The target surface covered by this binder spans several helices and the loops beside them, mixing aromatic and aliphatic side chains with prolines and a few charged residues. It belongs to a bacterial PIN domain-containing protein, and the binder is a 64-residue minibinder that lays two helices across it.

Target sequence: MRVLLDTNILLWALIAPERLAPDIRAVLENPATEVLFSAASLWEIAIKAGLGRADFAVKPAEILAAALDSGFVELPVHAAAALRVMTLPPHHRDPFDRLLIAQAMSEPAVLYTADTQLGVYSELVRMV

Starting binder sequence: QLTIEELKIKLDQMTKGLEILFNKYEASGKKDKEVEEAFFRAEGEFLPFFLEAQKQAAEEAANQ

Backbone model:
Amino acid sequence: MRVLLDTNILLWALIAPERLAPDIRAVLENPATEVLFSAASLWEIAIKAGLGRADFAVKPAEILAAALDSGFVELPVHAAAALRVMTLPPHHRDPFDRLLIAQAMSEPAVLYTADTQLGVYSELVRMV
Amino acid sequence: QLTIEELKIKLDQMTKGLEILFNKYEASGKKDKEVEEAFFRAEGEFLPFFLEAQKQAAEEAANQ
Repeated sequence: MRVLLDTNILLWALIAPERLAPDIRAVLENPATEVLFSAASLWEIAIKAGLGRADFAVKPAEILAAALDSGFVELPVHAAAALRVMTLPPHHRDPFDRLLIAQAMSEPAVLYTADTQLGVYSELVRMV
Repeated sequence: QLTIEELKIKLDQMTKGLEILFNKYEASGKKDKEVEEAFFRAEGEFLPFFLEAQKQAAEEAANQ
């Protein structure tokens, strides 16, 4: 099973795992689950942290190191996924979330998110 | 040639521009086709810029 984490779920998994439901945390800890995170999430973190848009100072390098130490796999943004973004209906404003949806569809992988607005895009979006 | 820091600033500006266009589109009841087209045009500028920024960051990391 391949799971792509949105930026918030990635951060919760690494630095606030108590915010995840126990069954979701168990899926992420299962060695049979391939847990993916996107380079787009690292850029989103870097941009928002550098501009003071987050409640805590989170360094992208520390998140990357923690993700790799947890056995998570980095997924770069490929041109094919970027082109797929432009086919998505305009249901949501955040370009990073739209990229994550396109990546999930292109792998394919199940996208874990807490944002209820993303479910309209695909059956691959899982509310967690 | 932009530095990684300048790329982050530009990406943030593009993200904010996309949010403004989407908010106008949403306020129209998702019926303003000119704003919808402007949103997709701006996204079409954002995406290749992001890919180039990612490529530049990867190249800089590989040269360390």

All structures and binding outcomes described here are computed, and none comes from a measurement. Each step mutates the current lead, the best binder so far, and is compared with it.

Step 1. What does F46V, in the binder's second helix, do to the starting design?

Prediction: The mutation is predicted to diminish binding sharply. Binder Phe46 rests against target Pro95 and Phe96, whereas the valine variant cannot be placed reliably on the target. A short, branched side chain probably fails to reach these rings, and it also suits a helix less well. The starting design remains the current lead.

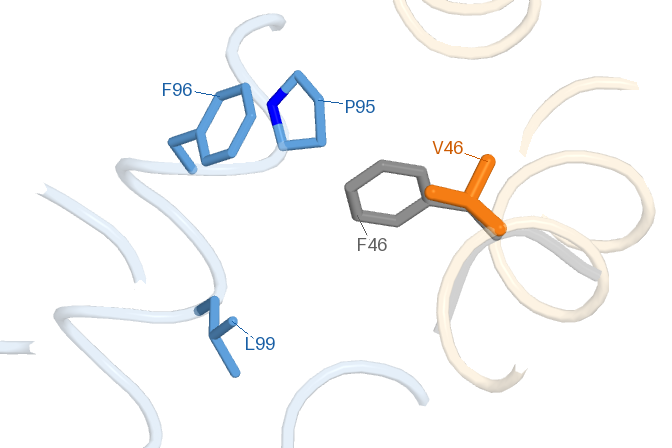
F46V is shown near target Pro95, Phe96 and Leu99, with the old side chain in gray, the new one in orange and target residues in blue. Each close-up shows one of several predicted models, with close polar atoms joined by dashes; the description keeps to bonds found in a majority of the models.

Step 2. How does E52S, also in the second helix, compare with the current lead?

Prediction: It outperforms the lead in silico, and E52S is carried forward. Neither glutamate nor serine makes a lasting target contact here, and binder Phe46 loses its contact with target Phe96. The contacts do not explain the gain.

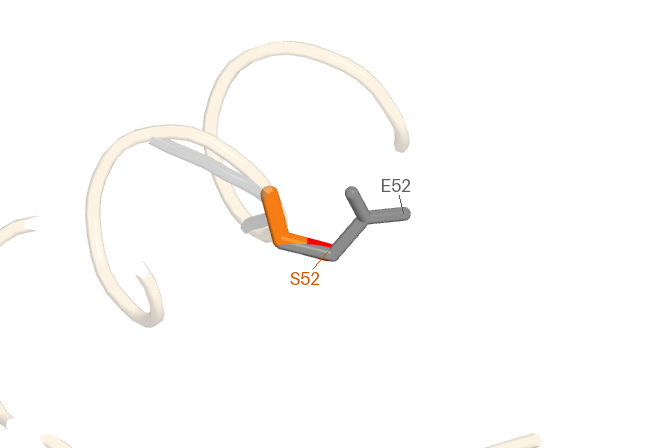
E52S is shown with no target residue close enough to be drawn.

Step 3. What happens when F40N and A53R are made together in the second helix?

Prediction: Predicted affinity is far lower, and both mutations are dropped. In the lead, binder Phe40 lies against target Met86 and Pro90, and binder Ala53 against target Trp43. The variant has no dependable binding position. Losing a nonpolar ring or crowding the tryptophan with arginine could each be responsible, but this step cannot separate them.

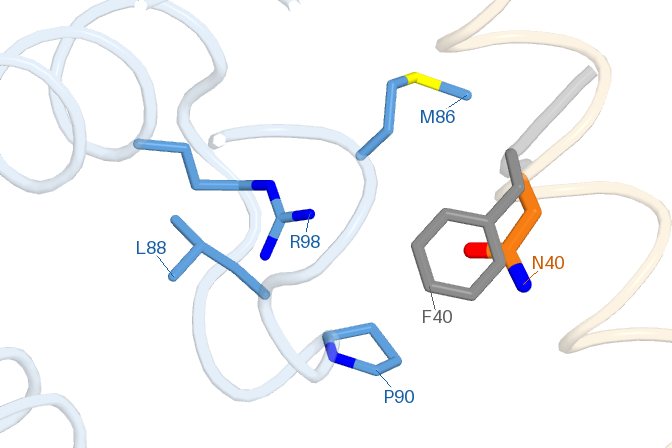
F40N is shown near target Met86, Leu88, Pro90 and Arg98.

Step 4. What is the effect of shortening a second-helix glutamate with E36A?

Prediction: The variant scores below the current lead and is set aside. Binder Glu36 only grazes target Pro90, and alanine makes no consistent contact. So faint an interaction offers little explanation for the loss.

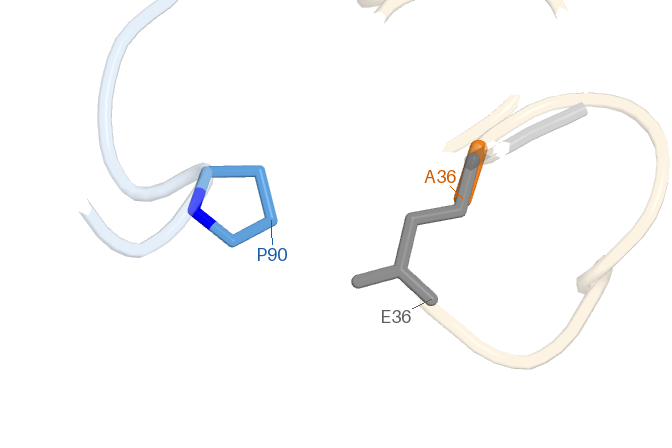
E36A is shown beside target Pro90.

Step 5. How does F46V fare in a binder that now carries E52S?

Prediction: It again brings a large predicted loss. Binder Phe46 contacts only target Pro95 in this lead, yet valine still leaves the binder without a well-defined placement. The same result in both backgrounds suggests that the ring's size and reach matter, and Phe46 stays.

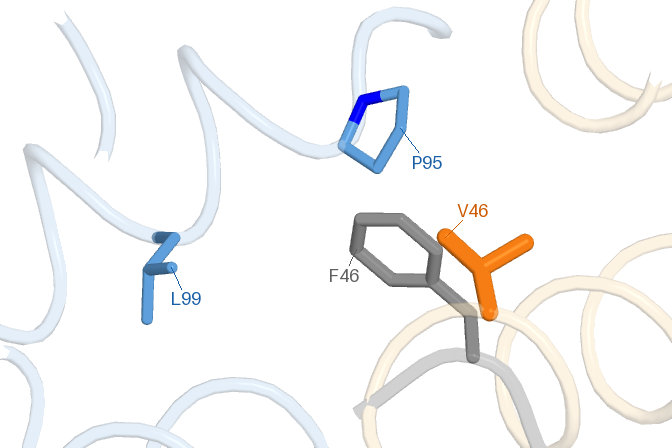
F46V is shown near target Pro95 and Leu99.

Step 6. What follows from removing a positive charge in the first helix with K8L?

Prediction: Predicted affinity is essentially unchanged, so the lead keeps Lys8. Leucine meets target Trp43, Ala46 and Ile47 just as lysine does, while binder Leu11 loses touch with target Ile47. Lysine has a long hydrocarbon stem, which probably matters more here than its charged tip.

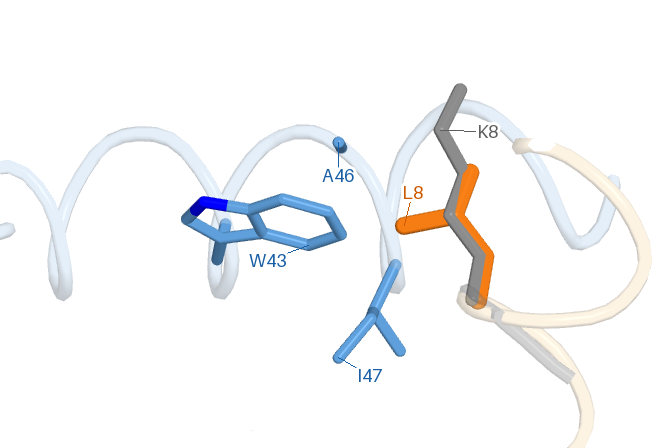
K8L is shown near target Trp43, Ala46 and Ile47.

Step 7. What does adding a hydroxyl group to a second-helix ring with F40Y do?

Prediction: The variant scores about level with the current lead and is not adopted. Tyrosine keeps the contacts with target Met86 and Pro90 and adds a hydrogen bond to the backbone of target Leu88. Binder Glu36 also settles against target Pro90. The new bond may only repay the cost of taking its polar groups out of water.

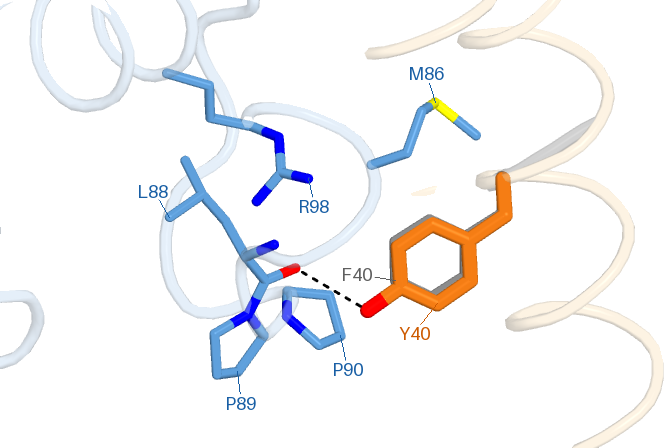
F40Y is shown near target Met86, Leu88, Pro89, Pro90 and Arg98.

Step 8. How does the design respond to F22G in the first helix?

Prediction: It underperforms in silico, and Phe22 is retained. This binder ring lies along the target loop of Pro90, His91, His92 and Arg93, whereas glycine only brushes Arg93. Binder Glu19 also loses its contact with that arginine, although binder Glu36 gains one with target Pro90. Uncovering the loop is a likely cause, and glycine may loosen the helix too.

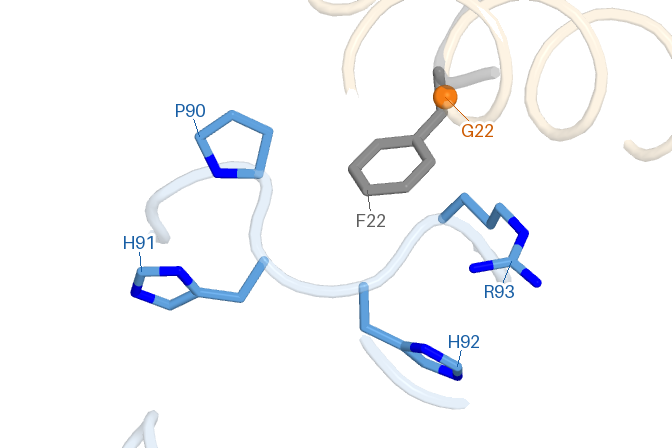
F22G is shown near target Pro90, His91, His92 and Arg93.

Step 9. What comes of placing a lysine in the second helix with L51K?

Prediction: The mutation is predicted to diminish binding greatly and is discarded. Binder Leu51 sits against target Val77, Ala79 and Ala82, but with lysine no convincing complex emerges. These nonpolar side chains offer nothing to balance a charge, which probably makes lysine costly to bury.

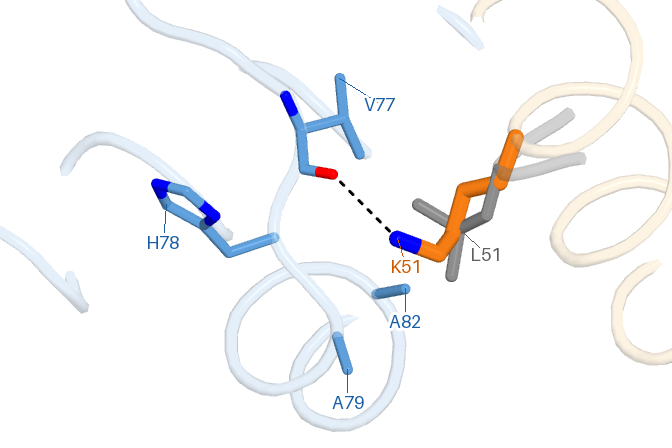
L51K is shown near target Val77, His78, Ala79 and Ala82.

Step 10. What happens when N23D turns a first-helix amide into an acid?

Prediction: Predicted affinity is higher, and N23D joins E52S in the current lead. Binder Asn23 scarcely reaches target Arg93, while aspartate lies against it and forms a salt bridge. Binder Glu19 gains a salt bridge to the same arginine, and target Phe96 regains contact with binder Phe46 while losing it with binder Thr15. Pairing negative charges with the positive arginine is the likeliest source of the gain.

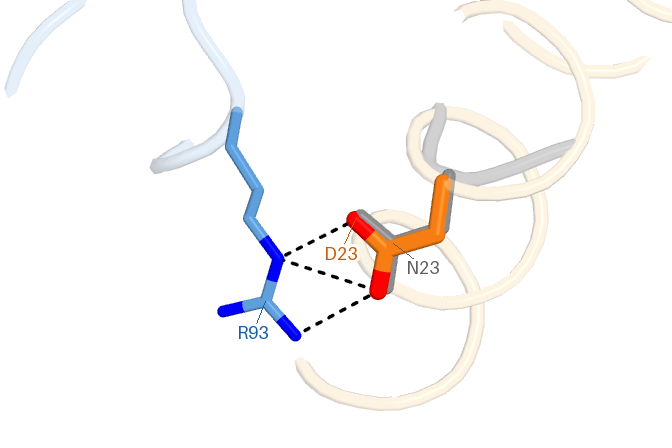
N23D is shown beside target Arg93.

Step 11. How does L11K, in the first helix, compare with the current lead?

Prediction: It scores far below the lead, which keeps Leu11. That leucine touches target Trp43 and Ile47, and the lysine variant finds no reliable docking position. Although the binder's Lys8 borders the same patch, position 11 may give a charged tip less opportunity to reach water.

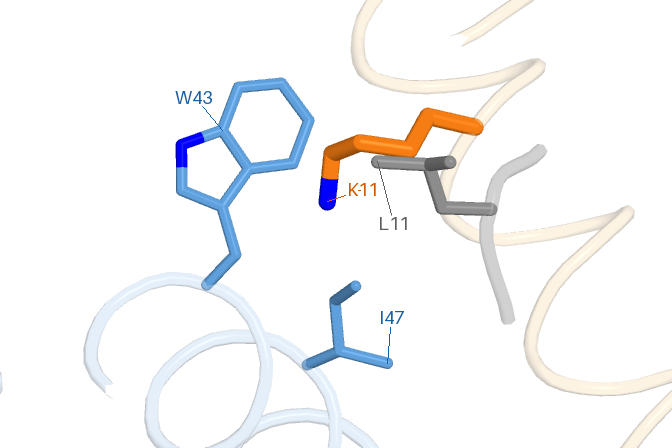
L11K is shown near target Trp43 and Ile47.

Step 12. What results from combining F22G and F40Y, one in each helix?

Prediction: The pair gives a large predicted loss and is not kept. Binder Tyr40 preserves the contact with target Pro90 and again bonds to the backbone of target Leu88. Binder Gly22 gives up the target loop except for a glancing touch on Arg93, and binder Glu19 loses its salt bridge to that residue. The earlier single mutations point to F22G as the main cause, though the larger loss here could reflect either the pairing or the presence of N23D.

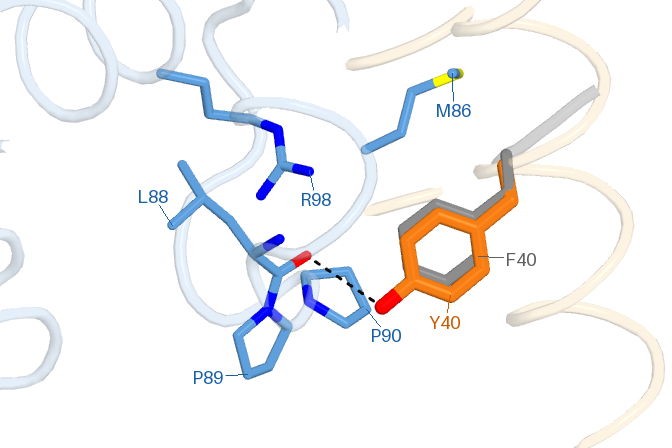
F40Y is shown with target Met86, Leu88, Pro89, Pro90 and Arg98.

Step 13. What does exchanging one nonpolar side chain for another with F50M do in the second helix?

Prediction: Predicted affinity is much lower, so Phe50 stays. Its ring fits among target Ala40, Trp43, Val77 and Leu99, whereas methionine keeps only Ala40 of these and picks up target Phe96. Contacts also disappear between binder Leu47 and target Met86, and between binder Ala57 and target Trp43. A slim, flexible chain apparently cannot fill this site as a broad ring does.

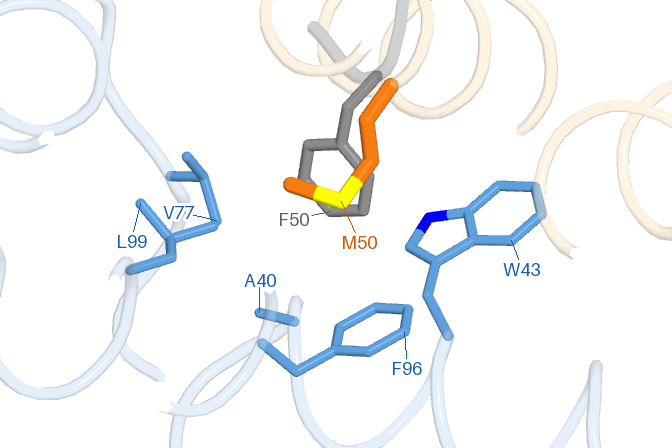
F50M is shown near target Ala40, Trp43, Val77, Phe96 and Leu99.

Step 14. How does the binder fare with K8F in the first helix and K30G in its connecting loop?

Prediction: It underperforms the current lead in silico, and neither mutation is kept. Phenylalanine retains lysine's contacts with target Trp43, Ala46 and Ile47, while glycine loses the light touch of binder Lys30 on target Pro90 and His91. Binder Thr15 regains contact with target Phe96. These small shifts do not clearly explain the loss, and neither mutation can be singled out.

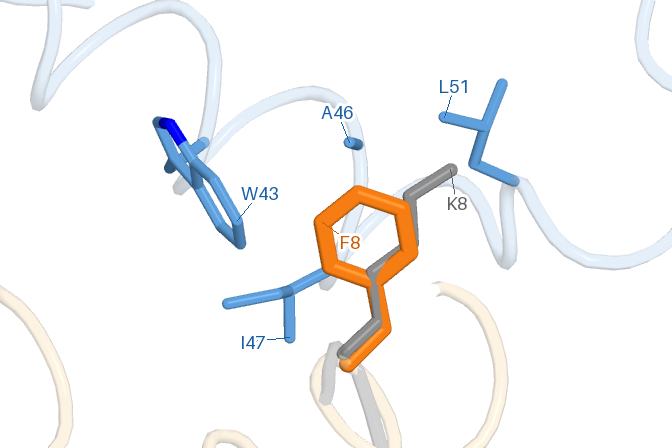
K8F is shown near target Trp43, Ala46, Ile47 and Leu51.

Step 15. What is the effect of making T15S and L18I together in the first helix?

Prediction: The pair is predicted to boost binding, and both mutations enter the current lead. Each position contacts target Pro95 before and after, while binder Leu11 loses its contact with target Ile47. A better fit around the proline is possible, but the contacts do not establish a cause, and neither mutation can take the credit alone.

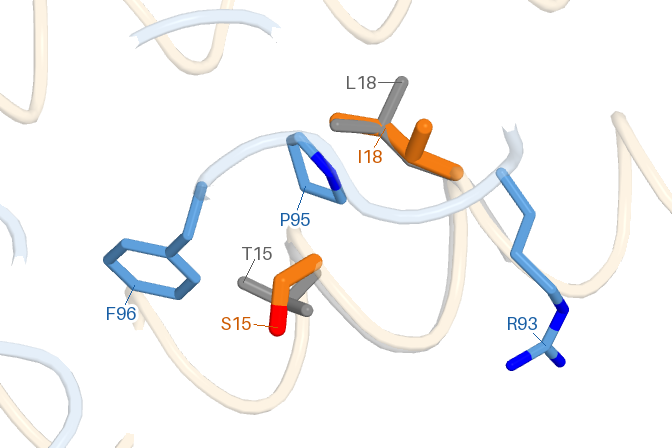
T15S and L18I are shown near target Arg93, Pro95 and Phe96.

Step 16. What happens with Y25G, toward the end of the first helix?

Prediction: The variant scores far below the current lead, and Tyr25 is retained. This binder ring rests on target Pro90, and with glycine the binder's placement becomes uncertain. Aromatic rings pair well with proline, so the loss may reflect that missing contact, a less stable helix, or both.

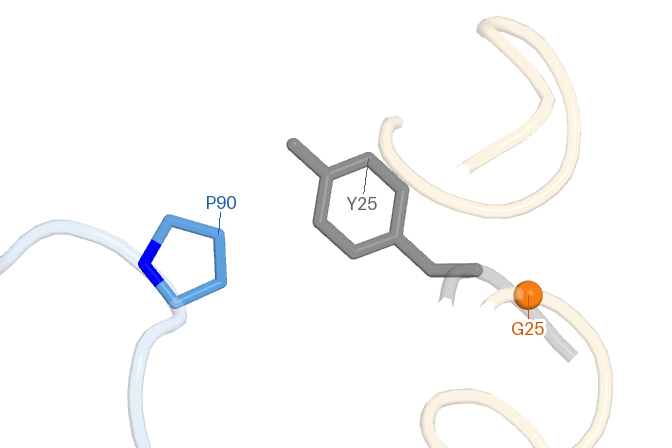
Y25G is shown beside target Pro90.

The best design overall is the lead from step 15, carrying T15S, L18I, N23D and E52S. Its predicted affinity is far higher than that of the starting design, and its interface is modelled with confidence.

Final binder sequence: QLTIEELKIKLDQMSKGIEILFDKYEASGKKDKEVEEAFFRAEGEFLPFFLSAQKQAAEEAANQ

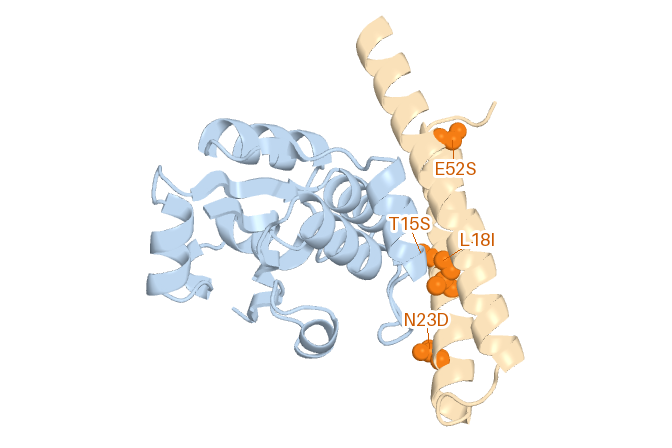
The whole final complex is shown with the target in pale blue, the binder in pale orange and the side chains that differ from the start as orange spheres.

For this target, the predictions favor a binder with a broad nonpolar face. Binder Phe46 covers target Pro95 and Phe96, and binder Phe50 fills the site lined by target Ala40, Trp43, Val77 and Leu99, with both rings strongly preferred to the replacements tried. Leucine suits binder position 11, against target Trp43, and position 51, against target Val77 and Ala79. Along the target loop from Pro90 to Arg93, the predictions favor aromatic side chains at binder positions 22 and 25, and an aspartate at 23 that joins binder Glu19 in pairing with target Arg93.

The modelled binder also benefits from Ser15 and Ile18 as a pair beside target Pro95, and from Ser52 and Glu36 for less evident reasons. Binder position 8 accepts lysine or leucine, and position 40 phenylalanine or tyrosine. The changes to avoid, according to the predictions, are lysine at binder position 11 or 51, glycine at 22 or 25, and trading the rings at 46 and 50 for smaller or more flexible side chains.